# Designing a minibinder against a DUF3800 protein

The target is a DUF3800 domain-containing protein from *Paraburkholderia*, possibly a single domain of it.

Target sequence: MSHPESPNGLNIFVDESGTFVLSNRKSAFCVVAAYVIPDRQLNEVADLISALRADSGAGAETKLRDLAEDSYGAFLGSLGRLGGLAFAVAVDVGLHRSEQVEHHRNMQARKIRENVPKMLYEEGRAALASLADGIETLPLQLYTQLVCQVGLFHTILTKAPLYFVQRDPSALSAFRWRID

Its binding site combines a strand available for backbone pairing with a largely hydrophobic helical surface and neighboring loops.

Starting minibinder, 69 residues: KSIEIEIPFSEFFGSGRPADERYLAALALAFNVIKAKESGESSREVLDAVLDFLRPRRKDPEIDLEIPD

Predicted starting complex, target first:
Amino acid sequence: MSHPESPNGLNIFVDESGTFVLSNRKSAFCVVAAYVIPDRQLNEVADLISALRADSGAGAETKLRDLAEDSYGAFLGSLGRLGGLAFAVAVDVGLHRSEQVEHHRNMQARKIRENVPKMLYEEGRAALASLADGIETLPLQLYTQLVCQVGLFHTILTKAPLYFVQRDPSALSAFRWRID
Amino acid sequence: KSIEIEIPFSEFFGSGRPADERYLAALALAFNVIKAKESGESSREVLDAVLDFLRPRRKDPEIDLEIPD
Repeated sequence: MSHPESPNGLNIFVDESGTFVLSNRKSAFCVVAAYVIPDRQLNEVADLISALRADSGAGAETKLRDLAEDSYGAFLGSLGRLGGLAFAVAVDVGLHRSEQVEHHRNMQARKIRENVPKMLYEEGRAALASLADGIETLPLQLYTQLVCQVGLFHTILTKAPLYFVQRDPSALSAFRWRID
Repeated sequence: KSIEIEIPFSEFFGSGRPADERYLAALALAFNVIKAKESGESSREVLDAVLDFLRPRRKDPEIDLEIPD
């Protein structure tokens, strides 16, 4: 209390486009990534990204593929040294027929609804019922995106606290989601 | 367009939350982000929807919502 540190928190930058993933194949993949960066490291990470862009941003398209892969690996190494984390989830949507996706969506909605009576309070019952209804009405393409994002967010919520409790506990004050 | 929200740590992990509550929280967050991008809701509306969902859950029993892939 006599000398509290500045407020800290975890910034979770979610990137569905895979800006830092350079791959030359499968249009059937859904890829989502996130970079988890404590407040105190934001400026250093920004400087790192600016430096990487300056090296590859000479306007030369011919360097992009090879240098971008090496630069991305270097970025991840530097991010780790600064105390940040990266997460990625990739789902091969081309492996699943629309009937399988529709069945999965309906099963998710049904499983949520089966739990509605277990909630102790009407607000909780209404919240679960509304969630189930909303999920069941999602177009299948958006449901597939939902599954991917749930996997990513769940992994972050389970693993990032374990990492930061040892490395930078003050960062566990808040989750600042920044989703493009 | 983009969504920026801040959720206090205690909203996810208060009172010794079980692991299945993290999945439910992830599901609620992801769903509301997708709906907001579809409907043009603001970051504040997303935050309110997520908090309104998470806060009643703190007293409810543990439930399993995961679907095997």

The binder's first strand pairs with target residues Phe175 through Ile179. Its second helix lies against target Leu146, Val150 and Phe153, while its third helix and tail reach the region around target Met119. Throughout, residues numbered above 100 belong to the target, and the rest to the binder.

All structures and effects on binding are computed by a structure prediction model, not measured. Each mutant is compared with the reference, the best design so far.

## 1. Glu6 to Trp, Leu27 to Phe, Leu29 to Lys

In the starting design, Glu6 forms a salt bridge with Arg176. Leu27 sits among Leu131, Ile135, Leu146 and Val150, and Leu29 rests against Phe153 and Trp177.

The mutant is a far poorer predicted binder, with no reliable placement on the target. The lost acid, crowding at position 27 and a charge beside aromatic rings could each contribute.

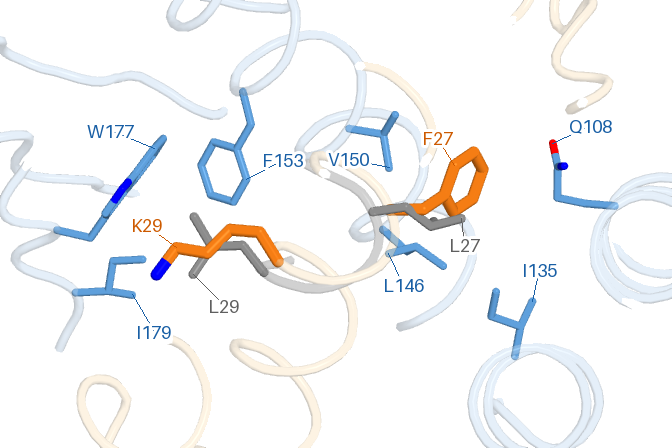
Leu27 to Phe and Leu29 to Lys near target Leu146, Val150, Phe153 and Trp177, with old side chains gray, new ones orange and target residues blue. Throughout, dashed lines are the polar contacts of just the one model drawn; the text counts only contacts that most of the models share.

## 2. Leu29 to Ile, Pro56 to Ile

Leu29, in the second helix, touches Phe153 and Trp177; Pro56, in the third, touches Glu123.

The modelled interface improves, and this mutant becomes the reference. Both isoleucines keep those partners. Lys59 gains a salt bridge with Glu123 and Asp60 settles against Leu120 and Tyr121, although the tail loses hydrogen bonds to Gln108 and Lys111. Replacing proline may let the third helix sit better, but neither substitution is tested alone.

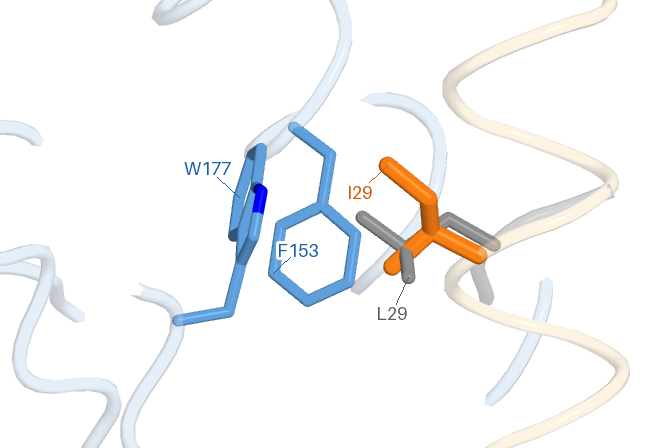
Leu29 to Ile beside target Phe153 and Trp177.

## 3. Pro8 to Ile, Leu27 to Arg

Pro8, in the first strand, only grazes Ser173 and Ala174, whereas Leu27 fills the hydrophobic pocket around Ile135 and Leu146.

Predicted affinity is much lower, and no convincing complex emerges. Burying arginine's charge among nonpolar side chains is the likeliest cause, though losing the rigid proline may also matter.

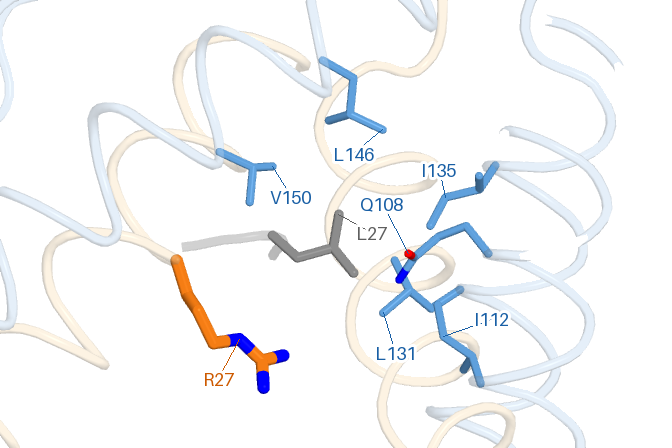
Leu27 to Arg, overlaid on the reference pose, near target Leu131, Ile135, Leu146 and Val150.

## 4. Phe13 to Tyr, Lys35 to Arg, Glu38 to Pro

Phe13, in the first helix, contacts Pro161 and Phe175. In the second helix, Lys35 brushes Leu138, and Glu38 skims Pro139 and Leu142.

The modelled interface deteriorates sharply, leaving the binder's position uncertain. Proline lacks the backbone hydrogen that helices rely on and may distort this one; tyrosine's hydroxyl may also suit its nonpolar surroundings poorly.

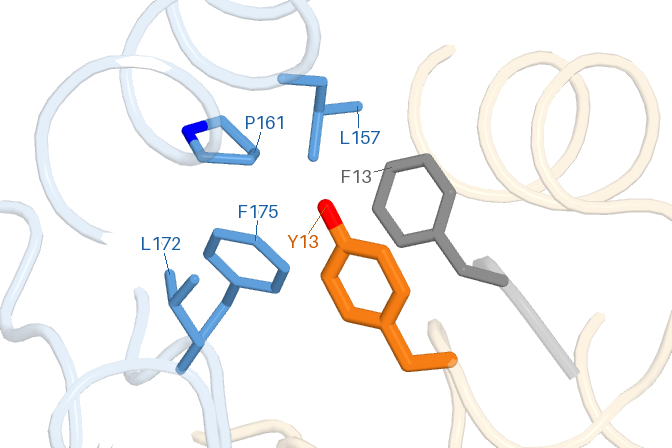
Phe13 to Tyr, overlaid on the reference pose, near target Leu157, Pro161, Leu172 and Phe175.

## 5. Ile3 to Thr, Tyr23 to Glu, Ile34 to Leu

Ile3 pairs through its backbone with Ile179. Along the second helix, Tyr23 covers Val150, and Ile34 nestles among Leu142, Gln145, Leu146 and Gln149.

This is a much poorer predicted binder, without a dependable pose. Trading an aromatic ring for a charge beside Val150 is a plausible cause, but the other substitutions cannot be cleared.

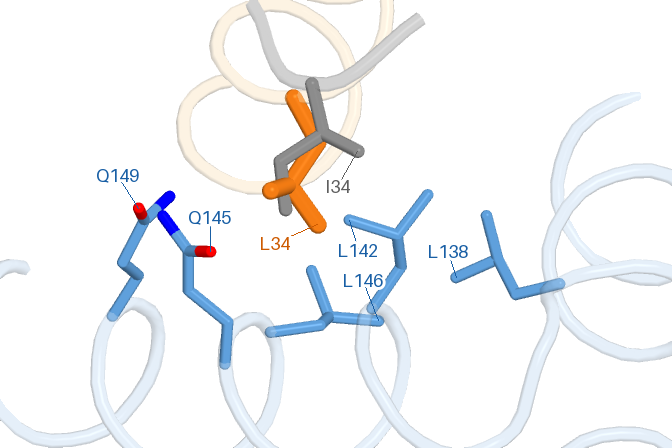
Ile34 to Leu among target Leu142, Gln145, Leu146 and Gln149.

## 6. Phe9 to Tyr, Glu38 to Asp

Phe9, in the first helix, lies against Pro161, Leu172, Ser173 and Phe175, with a backbone hydrogen bond to Ser173. Glu38 hardly reaches Pro139 and Leu142.

Predicted affinity is about the same, so the reference stays. Tyr9 retains Leu172 and Ser173, including the hydrogen bond, but loses Pro161 and Phe175; Asp38 rests on Leu142. Preserved backbone pairing may help explain the tolerance.

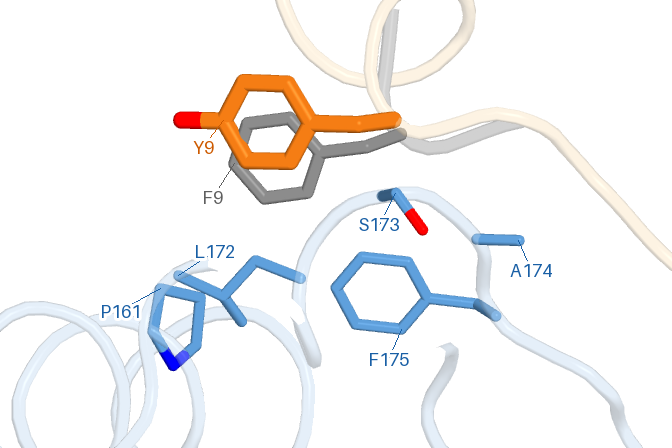
Phe9 to Tyr near target Pro161, Leu172, Ser173 and Phe175.

## 7. Ile5 to Gln, Ile34 to Met, Phe53 to Leu

Ile5 meets Trp177 through both backbone and side chain, and Ile34 sits by Leu142 and Leu146. Phe53, in the third helix, covers Ala127, Leu128 and Leu131.

Predicted affinity is far lower, and the binder finds no trustworthy position. Three separate hydrophobic patches change at once, so the cost may be cumulative.

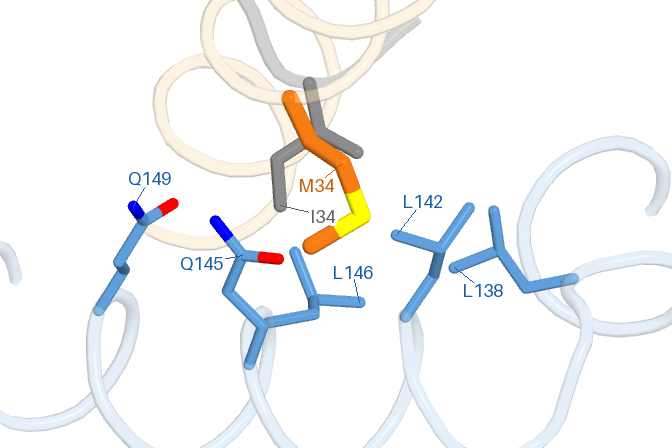
Ile34 to Met among target Leu142, Gln145, Leu146 and Gln149.

## 8. Ser2 to Arg, Arg57 to His, Asp60 to Leu

Ser2 lightly touches Ile179 and Asp180, as Arg57 does Met119. Asp60, in the tail, lies along Met119, Leu120 and Tyr121 and hydrogen-bonds to the backbone of the latter two.

The modelled interface deteriorates greatly. Arg2 remains peripheral, His57 makes no lasting contact and Leu60 keeps only Met119. The Lys59 salt bridge also disappears. Leucine's side chain cannot accept hydrogen bonds, which probably loosens the hold on this target loop.

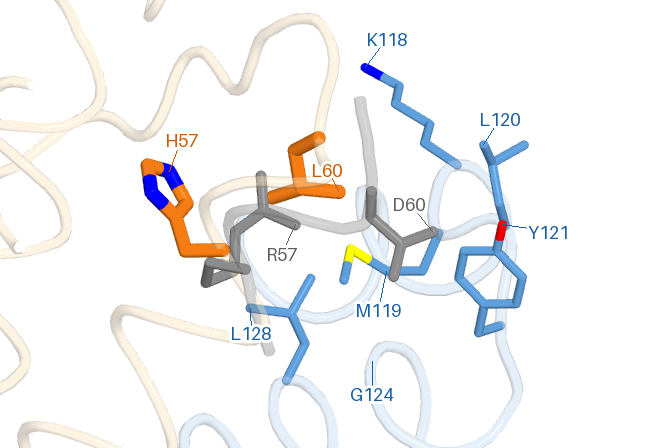
Asp60 to Leu and Arg57 to His near target Met119, Leu120 and Tyr121.

## 9. Ile7 to Tyr, Phe12 to Leu, Lys37 to His

Ile7 pairs with the backbone of Phe175 and touches Trp177. Phe12 leans on Leu157 and Phe175, while Lys37 hydrogen-bonds to the backbone of Asp180.

The result is a far poorer predicted binder whose docking is unresolved. Tyrosine may crowd the strand, leucine may leave a gap, and histidine may fall short of Asp180; these effects cannot be separated.

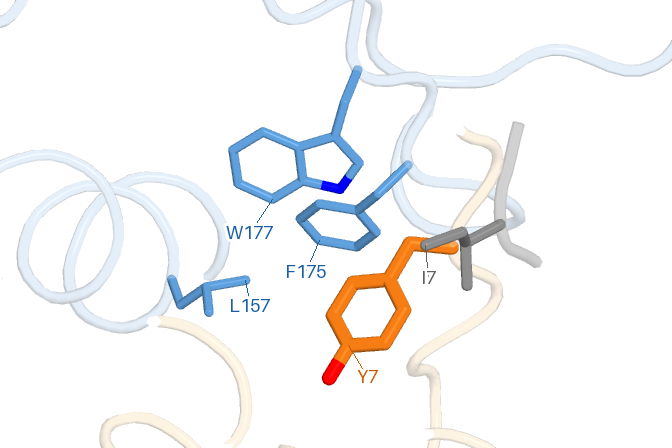
Ile7 to Tyr near target Leu157, Phe175 and Trp177.

## 10. Ala19 to Glu, Asp60 to Glu, Ile67 to Leu

Neither Ala19, in the second helix, nor Ile67, in the tail, has a consistent target partner. Asp60 holds the backbone of Leu120 and Tyr121.

Predicted affinity is higher, and all three substitutions enter the reference. Glu19 adds a hydrogen bond to His154, and Leu67 grazes Lys111. Glu60 preserves the loop hydrogen bonds, although it and Lys59 no longer pack against Tyr121. The bond to His154 is an attractive explanation, but its contribution is not isolated.

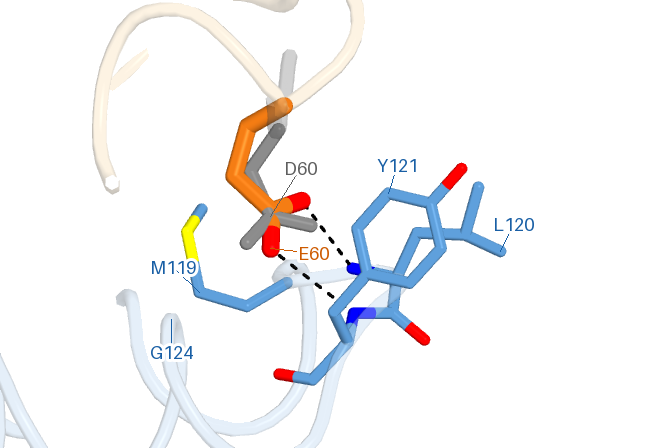
Asp60 to Glu beside target Met119, Leu120 and Tyr121.

## 11. Ile7 to Val, Ile63 to Ala, Asp64 to Ala

Ile7 and Asp64 use their backbones to hydrogen-bond with Phe175 and Lys118, respectively. Ile63 rests against Lys118.

The modelled interface is essentially as good as before, and the reference is retained. Both hydrogen bonds survive, while Ala63 only skims Lys118 and Met119. Smaller side chains are probably tolerated because the backbone does much of the work here.

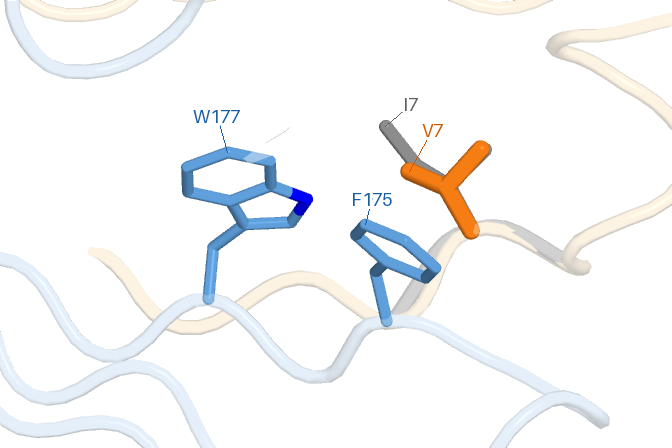
Ile7 to Val beside target Phe175 and Trp177.

## 12. Tyr23 to Trp, Ala26 to Tyr, Ile63 to Lys

Tyr23 contacts Val150 and His154. One helical turn along, Ala26 fits against Phe153 and His154. Ile63 touches Lys118.

This mutant is a much poorer predicted binder. Trp23 keeps its partners, Tyr26 adds Val150 and Leu157, and Lys63 scarcely meets Lys118. However, Glu19 loses its bond to His154, Leu27 loses Ile135 and Phe9 loses Pro161. The larger rings may wedge the helix out of position.

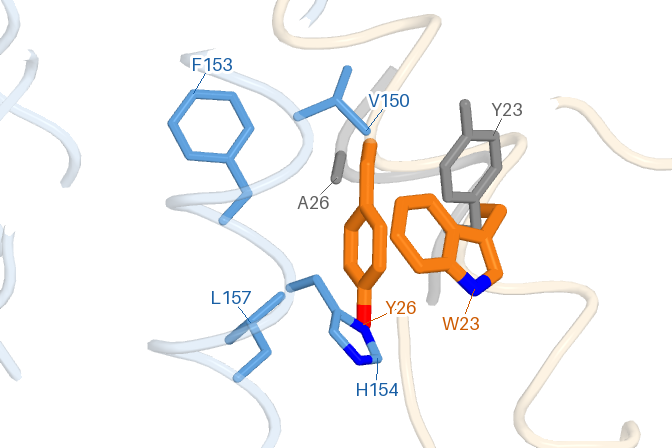
Ala26 to Tyr and Tyr23 to Trp against target Val150, Phe153, His154 and Leu157.

## 13. Glu19 to Lys, Arg22 to Trp, Ala26 to Leu

Glu19 hydrogen-bonds to His154, Arg22 brushes His154, Leu157 and Thr158, and Ala26 faces Phe153 and His154.

Predicted affinity is far lower. Trp22 packs more closely and Leu26 reaches Leu157, but Lys19 has no stable partner, Tyr23 loses His154 and Leu27 loses Val150. Again, added bulk seems to buy local contact at the expense of neighboring fit, and the missing hydrogen bond may compound this.

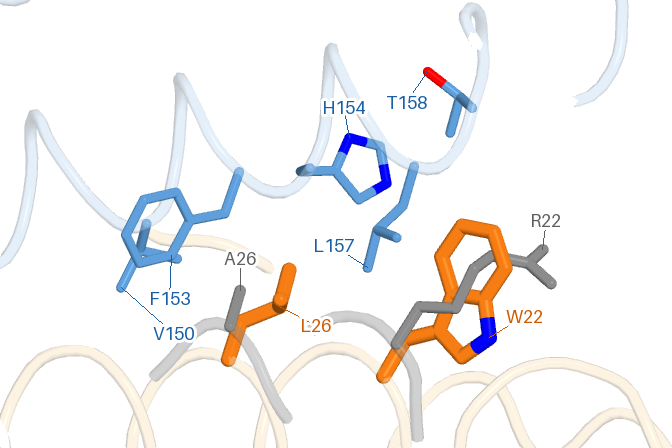
Ala26 to Leu and Arg22 to Trp near target Phe153, His154, Leu157 and Thr158.

## 14. Ser2 to His, Pro8 to Glu, Pro68 to Glu

Ser2 and Pro8 make glancing contacts at opposite ends of the target strand. Pro68, in the tail, sits against Gln108 and Ile112.

The modelled interface deteriorates markedly. His2 and Glu8 stay marginal, and Glu68 merely grazes Lys111. Phe53 shifts from Ala127 and Leu128 to Met119, and Ile34 loses Gln149. Removing the prolines may loosen the chain, and glutamate probably suits Ile112 poorly.

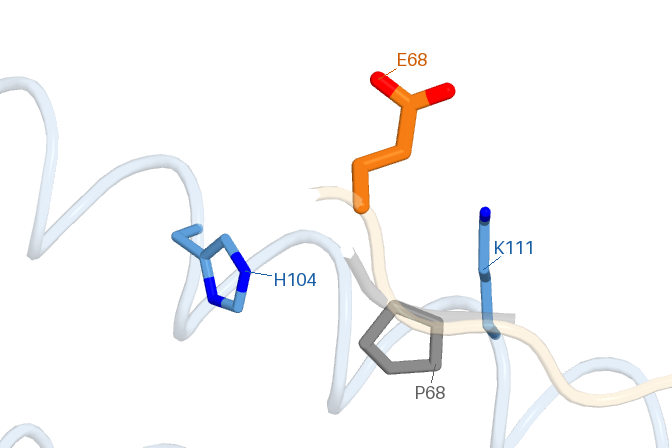
Pro68 to Glu near target His104 and Lys111, with the reference binder overlaid on the mutant's pose.

## 15. Ile5 to Met, Phe13 to Asp, Arg22 to Ser

Ile5 pairs with and leans on Trp177. Phe13 now contacts only Pro161, and Arg22 lies loosely by His154, Leu157 and Thr158.

Predicted affinity hardly changes, and the reference stands. Met5 preserves both interactions with Trp177, Asp13 has no persistent contact and Ser22 remains peripheral. Methionine appears an adequate hydrophobic replacement, while Phe13 and Arg22 seem dispensable here.

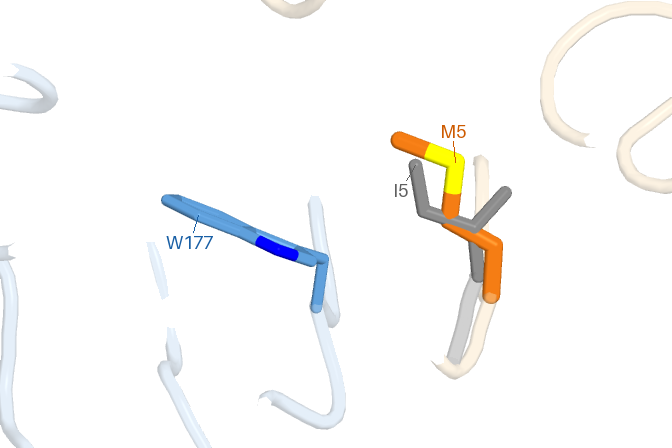
Ile5 to Met against target Trp177.

## 16. Phe13 to Tyr, Ser42 to Thr

Phe13 touches Pro161, while Ser42, in a loop, has no regular target partner.

The mutant is a far poorer predicted binder. Tyr13 hydrogen-bonds to the backbone of Leu157, and Thr42 stays unengaged. Farther away, Ile56 loses packing against Ala127, as does Glu60 against Leu120. Since aspartate is tolerated at position 13, losing phenylalanine is an unlikely cause. The new bond might shift the binder, or threonine might disturb its loop, but the contacts give no clear explanation.

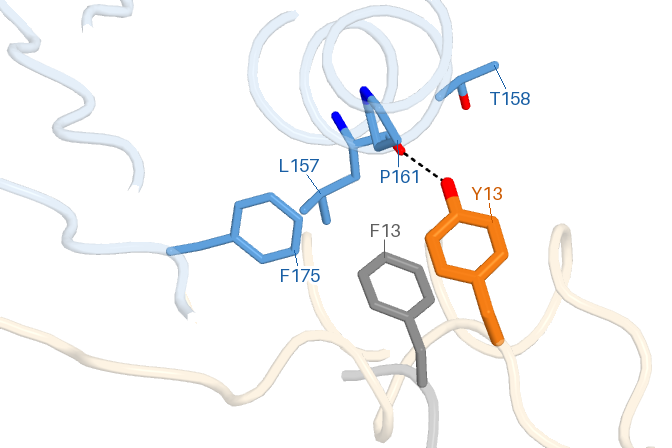
Phe13 to Tyr near target Leu157, Thr158, Pro161 and Phe175.

## The resulting design and what the target wants

Mutant 10 is the best design overall and a far better predicted binder than the start. It carries Ala19 to Glu, Leu29 to Ile, Pro56 to Ile, Asp60 to Glu and Ile67 to Leu.

Final sequence: KSIEIEIPFSEFFGSGRPEDERYLAALAIAFNVIKAKESGESSREVLDAVLDFLRIRRKEPEIDLELPD

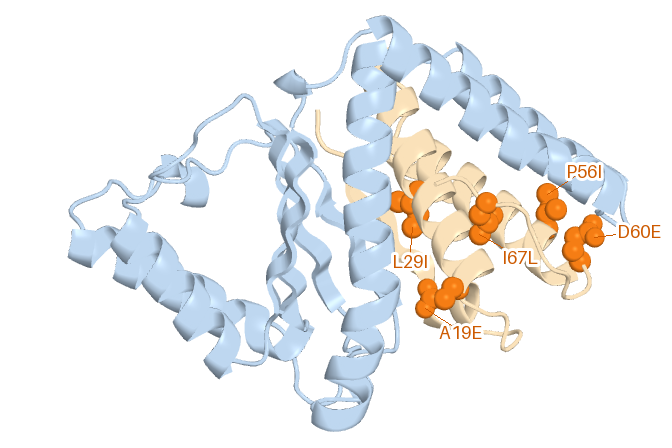
The final complex, with the target pale blue, the binder pale orange and side chains that differ from the start as orange spheres.

The predictions favor a binder strand whose positions 3, 5 and 7 pair with the target backbone. A hydrophobic residue at 5 covers Trp177, glutamates at 4 and 6 meet Arg178 and Arg176, and aromatic rings at 9 and 12 pack nearby.

Along the second helix, they favor a hydrogen-bonding glutamate at 19, tyrosine at 23, small residues at 26 and 30, and closely fitting hydrophobic ones at 27, 29, 31 and 34. Beyond it, the preferred design has Phe53 against Leu128 and Leu131, isoleucine at 56, an acid at 60 to hold the backbone of Leu120 and Tyr121, and proline at 68.

The modelled results argue against charges at 23, 27, 29 or 68, bulk at 26, proline at 38, a nonpolar residue at 60 and, less explicably, tyrosine at 13. Because every mutant combines substitutions, these preferences are inferences. Together they suggest preserving the close fit of the second helix and seeking polar contacts at its edge.